# Tuning a nanobody against the phosphocarrier protein HPr

The target is HPr from Planctomycetaceae, a member of a family of small bacterial phosphate carriers. The sequence used may be one domain of the protein.

Target sequence: MLRRQVTVNMVEGLHVRPISMIVEVVNDNGCFVQIRYGNKQVEANSQLNLMLLAAPQGSELELLAEGEGAEQVLDHLENLFLTNFEVEGTTESEQVI

Starting nanobody (VHH, 116 residues): QVQLQESGGGLVQAGGSLRLSCVASGRGFIINDLVWFRQAPGKERKFVAAIDGDYKTFAESVKGRFTISRDNAKNTVHLQMNSLKPEDTAVYYCHSVDYEVPEHYWGKGTQVTVSS

Predicted structure:
């Protein structure tokens, strides 16, 4: 089981849009992913389970993944947390002068 | 202080429509994000649909049949359910989170029964 530490930096906390993006990433890859917050540990393929975390801004979460593609899923999820679930605006077209 | 109340459930024939409402009371709380769940007898609550600002998302089983909207003036979220099927039969709950407390708010549920 691979593990990663992430922080909730969104001012709204872990609200509906970030949760839906997590569920989509997890379901698109099909590996087993869980998120831990304090005494709660839930499967990350469920909108309901992730909403139940109620993680506000500043929360420290642990991502856990197992199975084929687990490292790539954790890399993707970690990047989403680092970028506050915002679409990266630094595409190849933005770097062309 | 925040209370959520669902309404609009009832008995309907398959292929029919219902419109559910979730009203938040407690004037200090404005619905930002809201999730609809449903629970069939003997089963766990399952995600149905959610709204977060202008962002909307739906479970695969209801895509194209259900729509979700909000009326900020009334602090209300609506779930329009069309082309209803017997498998949509459940108690429907709305849910929101106040992250400052933090606190989960659940409505008491409204029964939707779809007959063949």
């Amino acid at each position: 089981m691979l593990r990663r530490q992430v922080t909730v930096n969104m001012v709204e906390g872990l609200h509906v849009r970030p949760i839906s993006m997590i569920v989509e990433v997890v379901n698109d890859n099909g590996c087993f992913v869980q998120i831990r917050y304090g005494n709660k540990q839930v499967e990350a393929n469920s909108q309901l389970n992730l909403m139940l975390l109620a993680a506000p801004q500043g929360s420290e979460l642990e991502l856990l993944a197992e199975g084929e593609g687990a490292e790539q899923v954790l890399d993707h999820l970690e990047n989403l947390f680092l970028t506050n679930f915002e679409v990266e605006g630094t595409t190849e077209s933005e770097q062309v002068i | 202080q925040v209370q959520l109340q669902e309404s609009g459930g009832g008995l309907v024939q398959a292929g029919g429509s219902l419109r559910l409402s979730c009203v938040a009371s407690g004037r200090g709380f404005i619905i930002n994000d809201l999730v609809w769940f449903r629970q069939a007898p003997g089963k766990e609550r399952k995600f149905v649909a959610a709204i977060d600002g202008d962002y909307k998302t739906f479970a695969e089983s209801v895509k194209g049949r259900f729509t979700i909207s909000r009326d900020n003036a009334k602090n209300t979220v609506h779930l329009q359910m069309n082309s209803l099927k017997p498998e949509d039969t459940a108690v429907y709950y709305c849910h929101s989170v106040d992250y400052e407390v933090p606190e989960h708010y659940w409505g008491k549920g409204t029964q939707v029964t779809v007959s063949s």

Numbering is sequential along each chain and follows no antibody scheme. The starting design covers two neighbouring parts of the target: a loop running into a helix (L14 to S20), and a largely nonpolar helical stretch with the loop after it (Q47 to A54).

Each step makes replacements in the template, the best design so far, and is compared with it. All structures and outcomes here are model predictions, and none has been tested by experiment.

## 1. D52Y and Y99N

This pair is predicted to be strongly deleterious. In the template, D52 of CDR2 hydrogen-bonds to the target's H15 and the backbone of V16 and R17. Y99 of CDR3 bonds to the target's L14 backbone and rests against A54. The variant cannot be placed reliably, and the two effects cannot be separated.

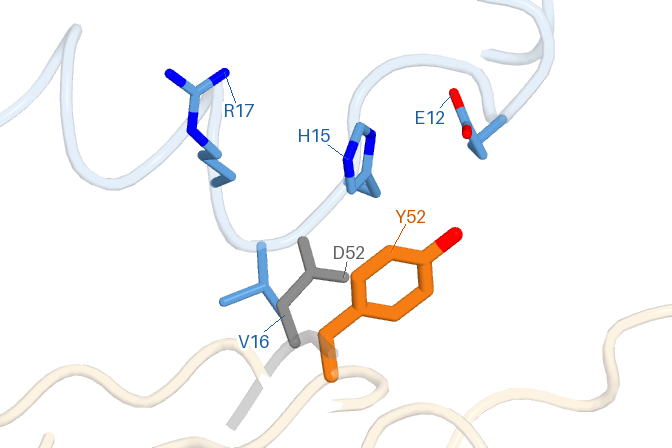
D52Y near the target's E12, H15, V16 and R17, with the old side chain gray, the new one orange and target residues blue. Dashes in these pictures mark polar contacts in a single prediction; the discussion ignores those that don't recur across predictions.

## 2. D52L

On its own, D52L is predicted to be strongly deleterious, leaving the binding mode uncertain. The target's V16 and R17 begin a helix, where exposed backbone NH groups suit a carboxylate. Leucine is similar in size to aspartate but cannot accept hydrogen bonds, which probably explains the loss.

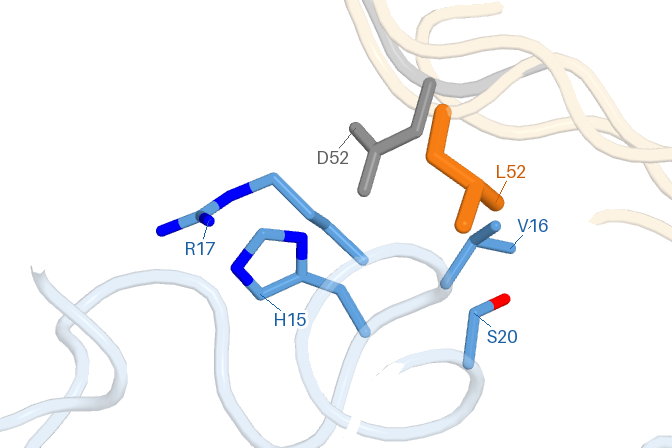
D52L overlaid on the template's pose, beside the target's H15, V16, R17 and S20.

## 3. D33T and Y99W

Together, these are predicted to be highly deleterious. D33 of CDR1 touches the target's V16 and bonds to its backbone. Threonine has less reach, while tryptophan at 99 stays aromatic but lacks tyrosine's hydroxyl. Without a dependable pose, either could be responsible.

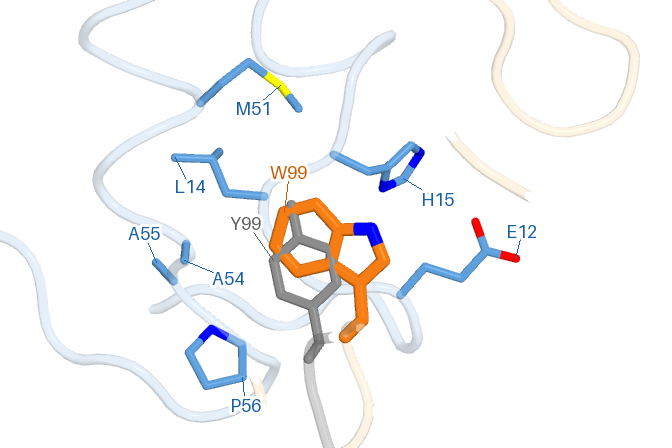
Y99W among the target's L14, H15, A54 and P56.

## 4. D33G and Y99V

A strongly deleterious effect is predicted, and the arrangement of the complex is unresolved. Glycine removes the side chain that meets the target's V16, and valine is probably too short to span L14 and A54 as tyrosine does.

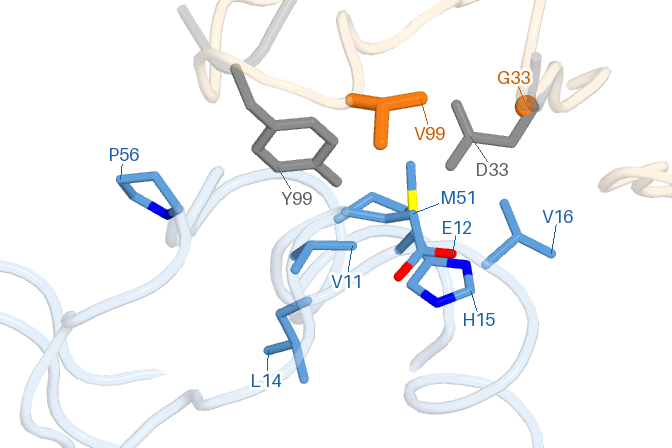
Y99V and D33G overlaid on the template's pose, near the target's L14, H15 and V16.

## 5. D33Y and Y99M

The combination is predicted to be deleterious. It puts a bulky ring beside the target's V16 and a flexible, nonpolar chain where tyrosine bonded to L14. The modelled complex is too uncertain to show what either does.

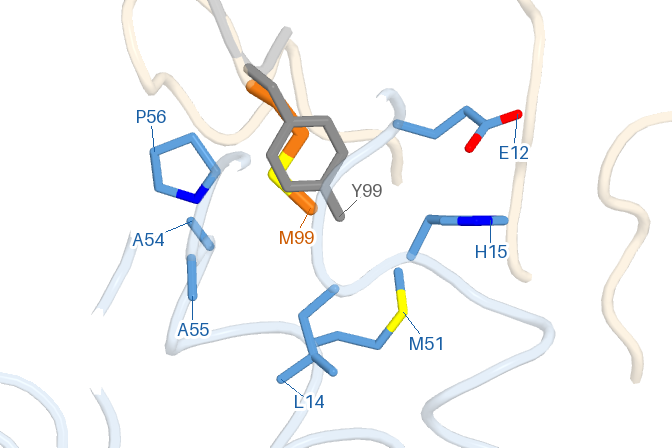
Y99M beside the target's L14, H15, A54 and P56.

## 6. D33L and Y99R

These replacements are predicted to be strongly deleterious, with no trustworthy pose. Leucine cannot reproduce D33's hydrogen bond to the target's V16, and arginine brings a charge toward the nonpolar A54.

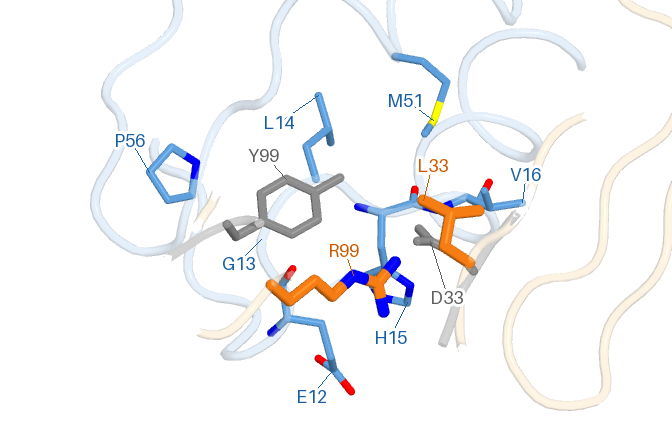
Y99R and D33L overlaid on the template's pose, near the target's E12, L14, H15 and V16.

## 7. D33T and D52N

This variant is predicted to be highly deleterious and has no well-defined placement. Both new residues are polar, but the binder loses both carboxylates facing the target's V16 backbone. Polarity alone appears insufficient there.

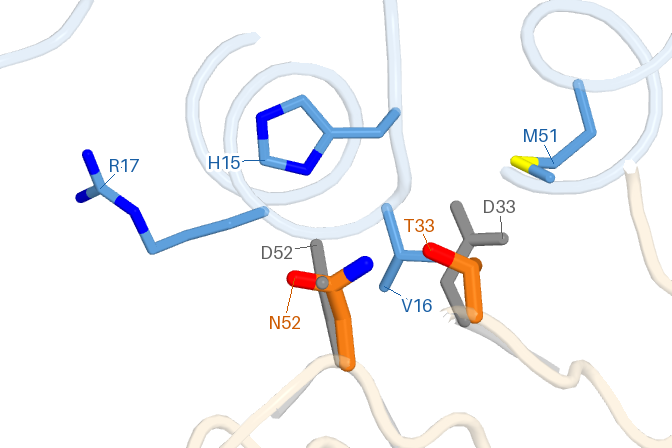
D52N and D33T overlaid on the template's pose, beside the target's H15, V16 and R17.

## 8. Y55A and Y99E

The pair is predicted to be strongly deleterious. Y55 of CDR2 lies across the target's V16, R17 and S20. Alanine strips away that cover, while glutamate removes the ring at 99. No reliable complex emerges to separate the two.

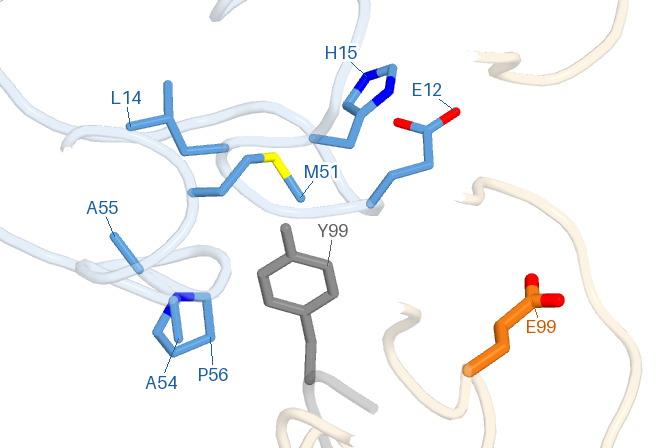
Y99E overlaid on the template's pose, near the target's L14, H15, A54 and P56.

## 9. Y55D

Y55D is predicted to be deleterious, and the pose is uncertain. Aspartate could in principle pair with the target's R17, but it offers little surface to lay against the helix. Packing seems to matter more here than a complementary charge.

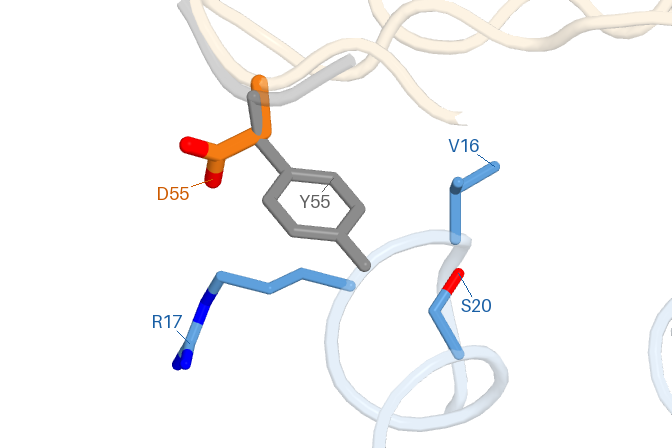
Y55D beside the target's V16, R17 and S20.

## 10. D52Q and Y99R

The predicted effect is strongly deleterious, with no settled binding mode. Glutamine is longer than aspartate and uncharged, so it may fit the start of the target's helix poorly, although the arginine at 99 could also be at fault.

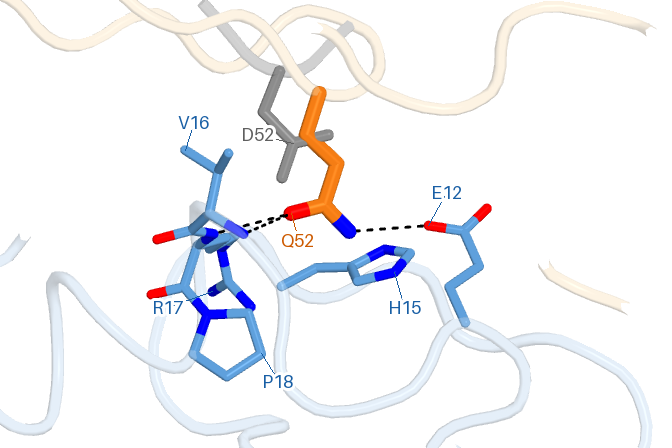
D52Q near the target's E12, H15, V16, R17 and P18.

## 11. T57F and H104N

This pair is predicted to be strongly beneficial and becomes the template. In CDR2, T57 only grazes the target's S20, whereas F57 sits against V16, R17 and S20 and reaches Q95 and I97 in the target's C-terminal tail. In CDR3, N104 keeps histidine's contact and backbone hydrogen bond with the target's L52 but leaves A54.

The tail also meets other binder residues: F47 touches I97, K56 forms a backbone-to-backbone hydrogen bond with S93, and Y55 exchanges S20 for E92. The new ring plausibly helps hold the tail against the helix, though neither replacement is tested alone.

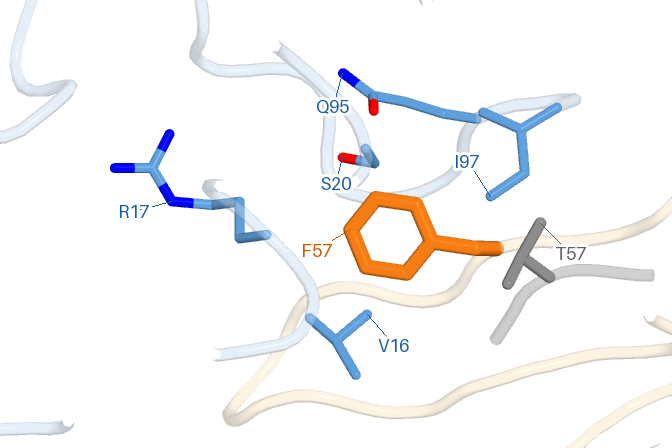
T57F among the target's V16, R17, S20, Q95 and I97.

## 12. F57N and N104H

These replacements are predicted to be strongly deleterious. H104 regains the target's A54, but N57 only brushes S20. The pose shifts, Y55 returns to S20 with a hydrogen bond, and the tail contacts gained by the binder's F47, Y55 and K56 disappear. This supports the need for a large nonpolar residue at 57, although 104 changes too.

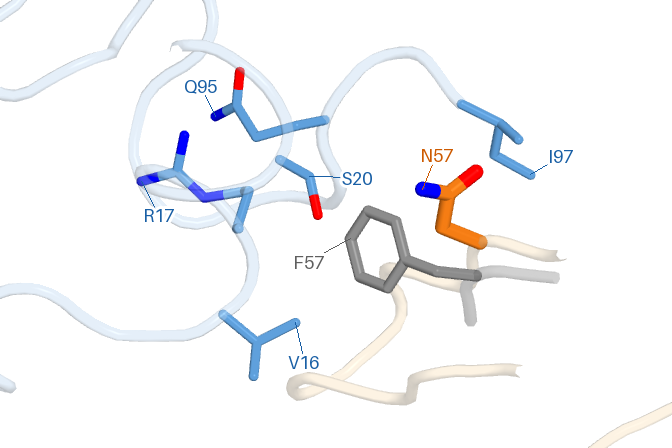
F57N beside the target's V16, R17, S20, Q95 and I97.

## 13. D52Y and Y99E

A highly deleterious outcome is predicted, and the variant cannot be positioned with confidence. In this template, Y99 lies along the target's E12 to H15 and A54 to P56. Glutamate gives up that broad ring and may repel E12, while tyrosine at 52 removes the carboxylate from the helix.

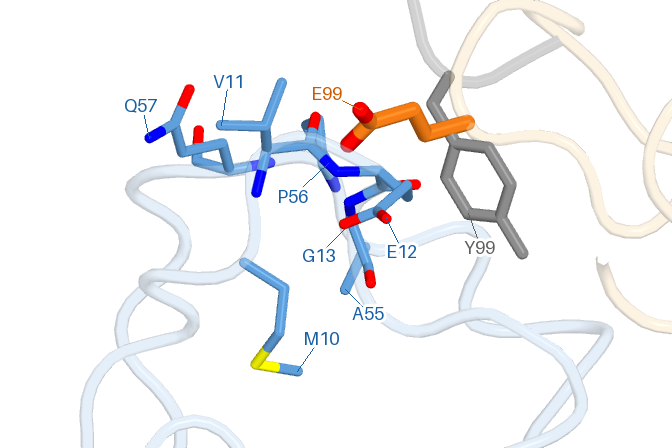
Y99E overlaid on the template's pose, near the target's E12, G13, A55 and P56.

## 14. D52N and Y55P

Jointly, these are predicted to be strongly deleterious. N52 still bonds to the target's H15 but loses the backbone of V16 and R17. P55 gives up tyrosine's contacts with R17 and E92 and merely skims S93. The binder's D33 also loses V16, and F57 loses S20, suggesting a general loosening around the helix.

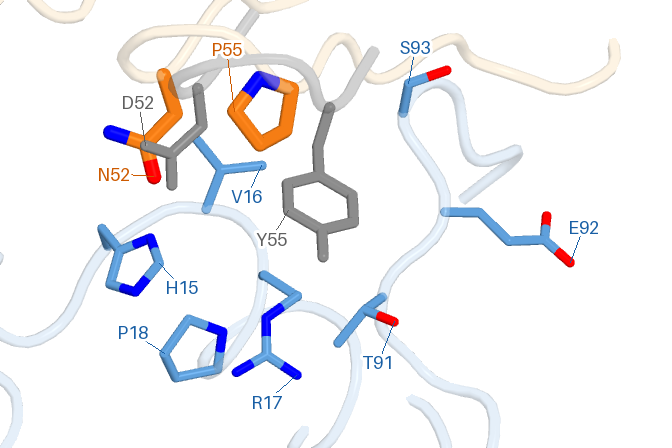
D52N and Y55P near the target's H15, V16, R17, E92 and S93.

## 15. D33Q

D33Q is predicted to be beneficial and is carried forward. Like aspartate, glutamine touches the target's H15 and V16 and bonds to the V16 backbone, so the contacts do not explain the gain. A longer, neutral side chain may keep that bond while easing repulsion from the binder's D52.

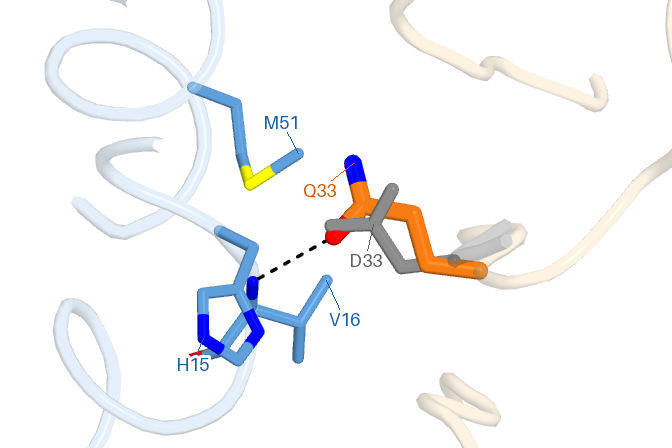
D33Q beside the target's H15, V16 and M51.

## 16. F58M and Y99R

This combination is predicted to be deleterious. In CDR2, M58 preserves phenylalanine's contact with the target's E94 and its backbone bonds with Q95 and I97. R99 retains only E12, losing the L14 hydrogen bond and the rest of tyrosine's packing. That makes position 99 the likelier cause.

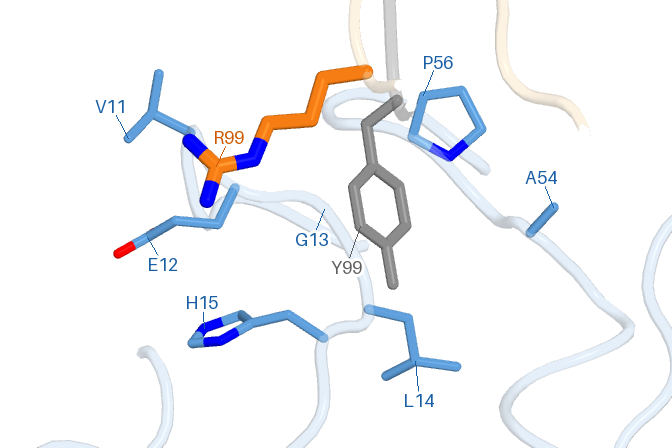
Y99R near the target's E12, G13, L14, H15, A54 and P56.

## 17. P102D

This single replacement is predicted to be strongly deleterious. P102 of CDR3 nestles against the target's A54 and P56, while aspartate keeps only P56. A charge probably suits this nonpolar patch poorly, and losing proline's rigidity may also loosen the loop.

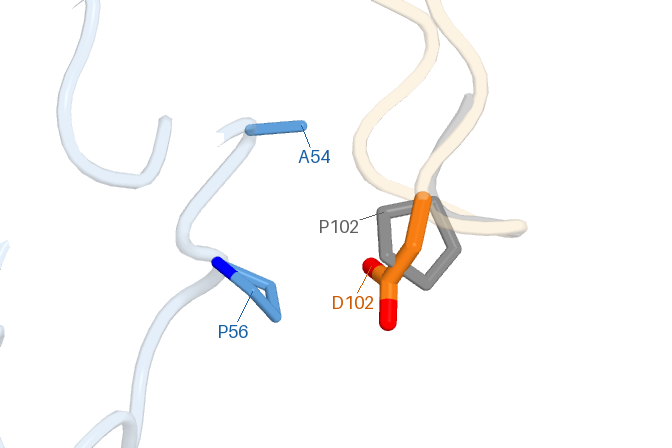
P102D beside the target's A54 and P56.

## 18. Y55M and A59V

The pair is predicted to be beneficial and becomes the template. Y55 touches the target's R17, T91 and E92 at this stage, while M55 keeps R17 and turns to Q95. Valine at 59, like alanine, makes only glancing contact with the target's V96 and I97. Flexible methionine may fit better between helix and tail, but the gain belongs to the pair.

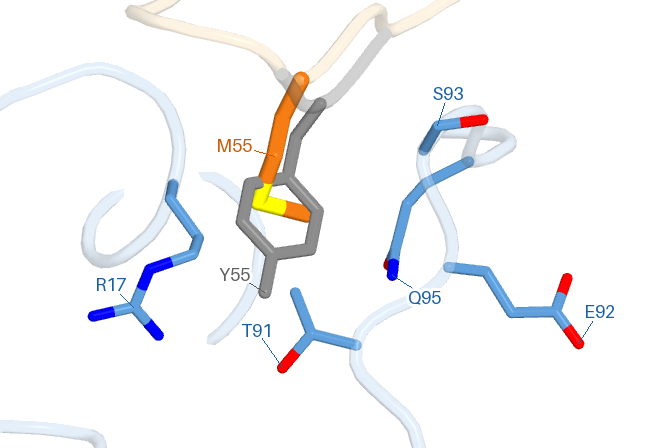
Y55M among the target's R17, T91, E92, S93 and Q95.

## 19. D52Y

Made alone in this template, D52Y is predicted to be deleterious. Tyrosine hydrogen-bonds to the target's E12 and H15 and still touches V16, but the bonds to the V16 and R17 backbone are gone. The binder's M55 also loses Q95. The new contacts apparently cannot make up for aspartate's hold on the helix.

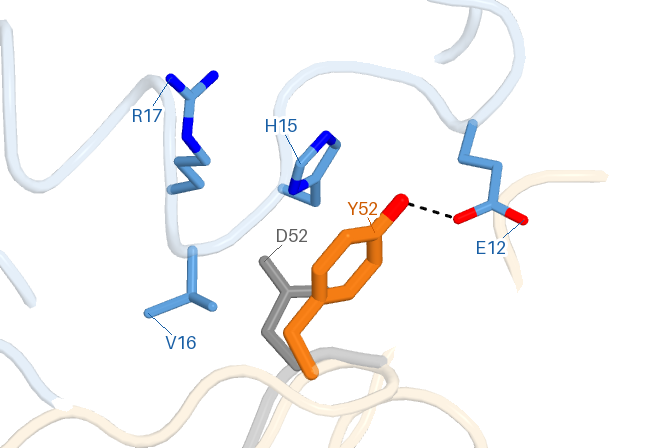
D52Y beside the target's E12, H15, V16 and R17.

## The final design and what the target wants

The best design is the template from step 18, carrying D33Q, Y55M, T57F, A59V and H104N. It is predicted to be far better than the start, with a confidently modelled interface.

Final sequence: QVQLQESGGGLVQAGGSLRLSCVASGRGFIINQLVWFRQAPGKERKFVAAIDGDMKFFVESVKGRFTISRDNAKNTVHLQMNSLKPEDTAVYYCHSVDYEVPENYWGKGTQVTVSS

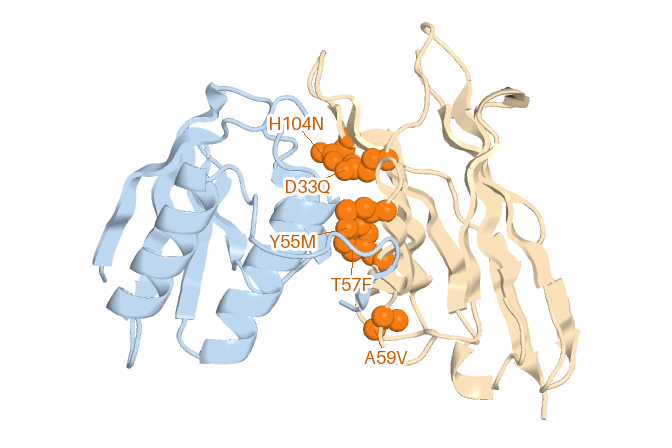
The final complex, with the target pale blue, the binder pale orange and side chains that differ from the start as orange spheres.

At the target's H15, V16 and R17, the predictions favor a short carboxylate at binder position 52, supported by a neutral amide at 33. Beside them, they favor an aromatic ring at 57 bridging the helix and tail, and a sizeable, mostly nonpolar residue at 55 against R17. The binder's K56 and F58 pair with the tail's backbone, and K63 forms a salt bridge with its E94.

In CDR3, the favored residues are tyrosine at 99, spanning two target loops and bonding to L14, and proline at 102 against A54 and P56. Histidine and asparagine at 104 both bond to the target's L52 backbone. The framework's F37 and W106 cover the target's L48, and F47 meets Q47 and I97, though these positions are never varied.

The predictions argue against replacing D52, shrinking 55 or 57, or putting a charge at 102. Every variant lacking Y99 also fares worse, although each carries a second replacement. Overall, they favor keeping the hydrogen bonds to the target's backbone and building nonpolar contact around them.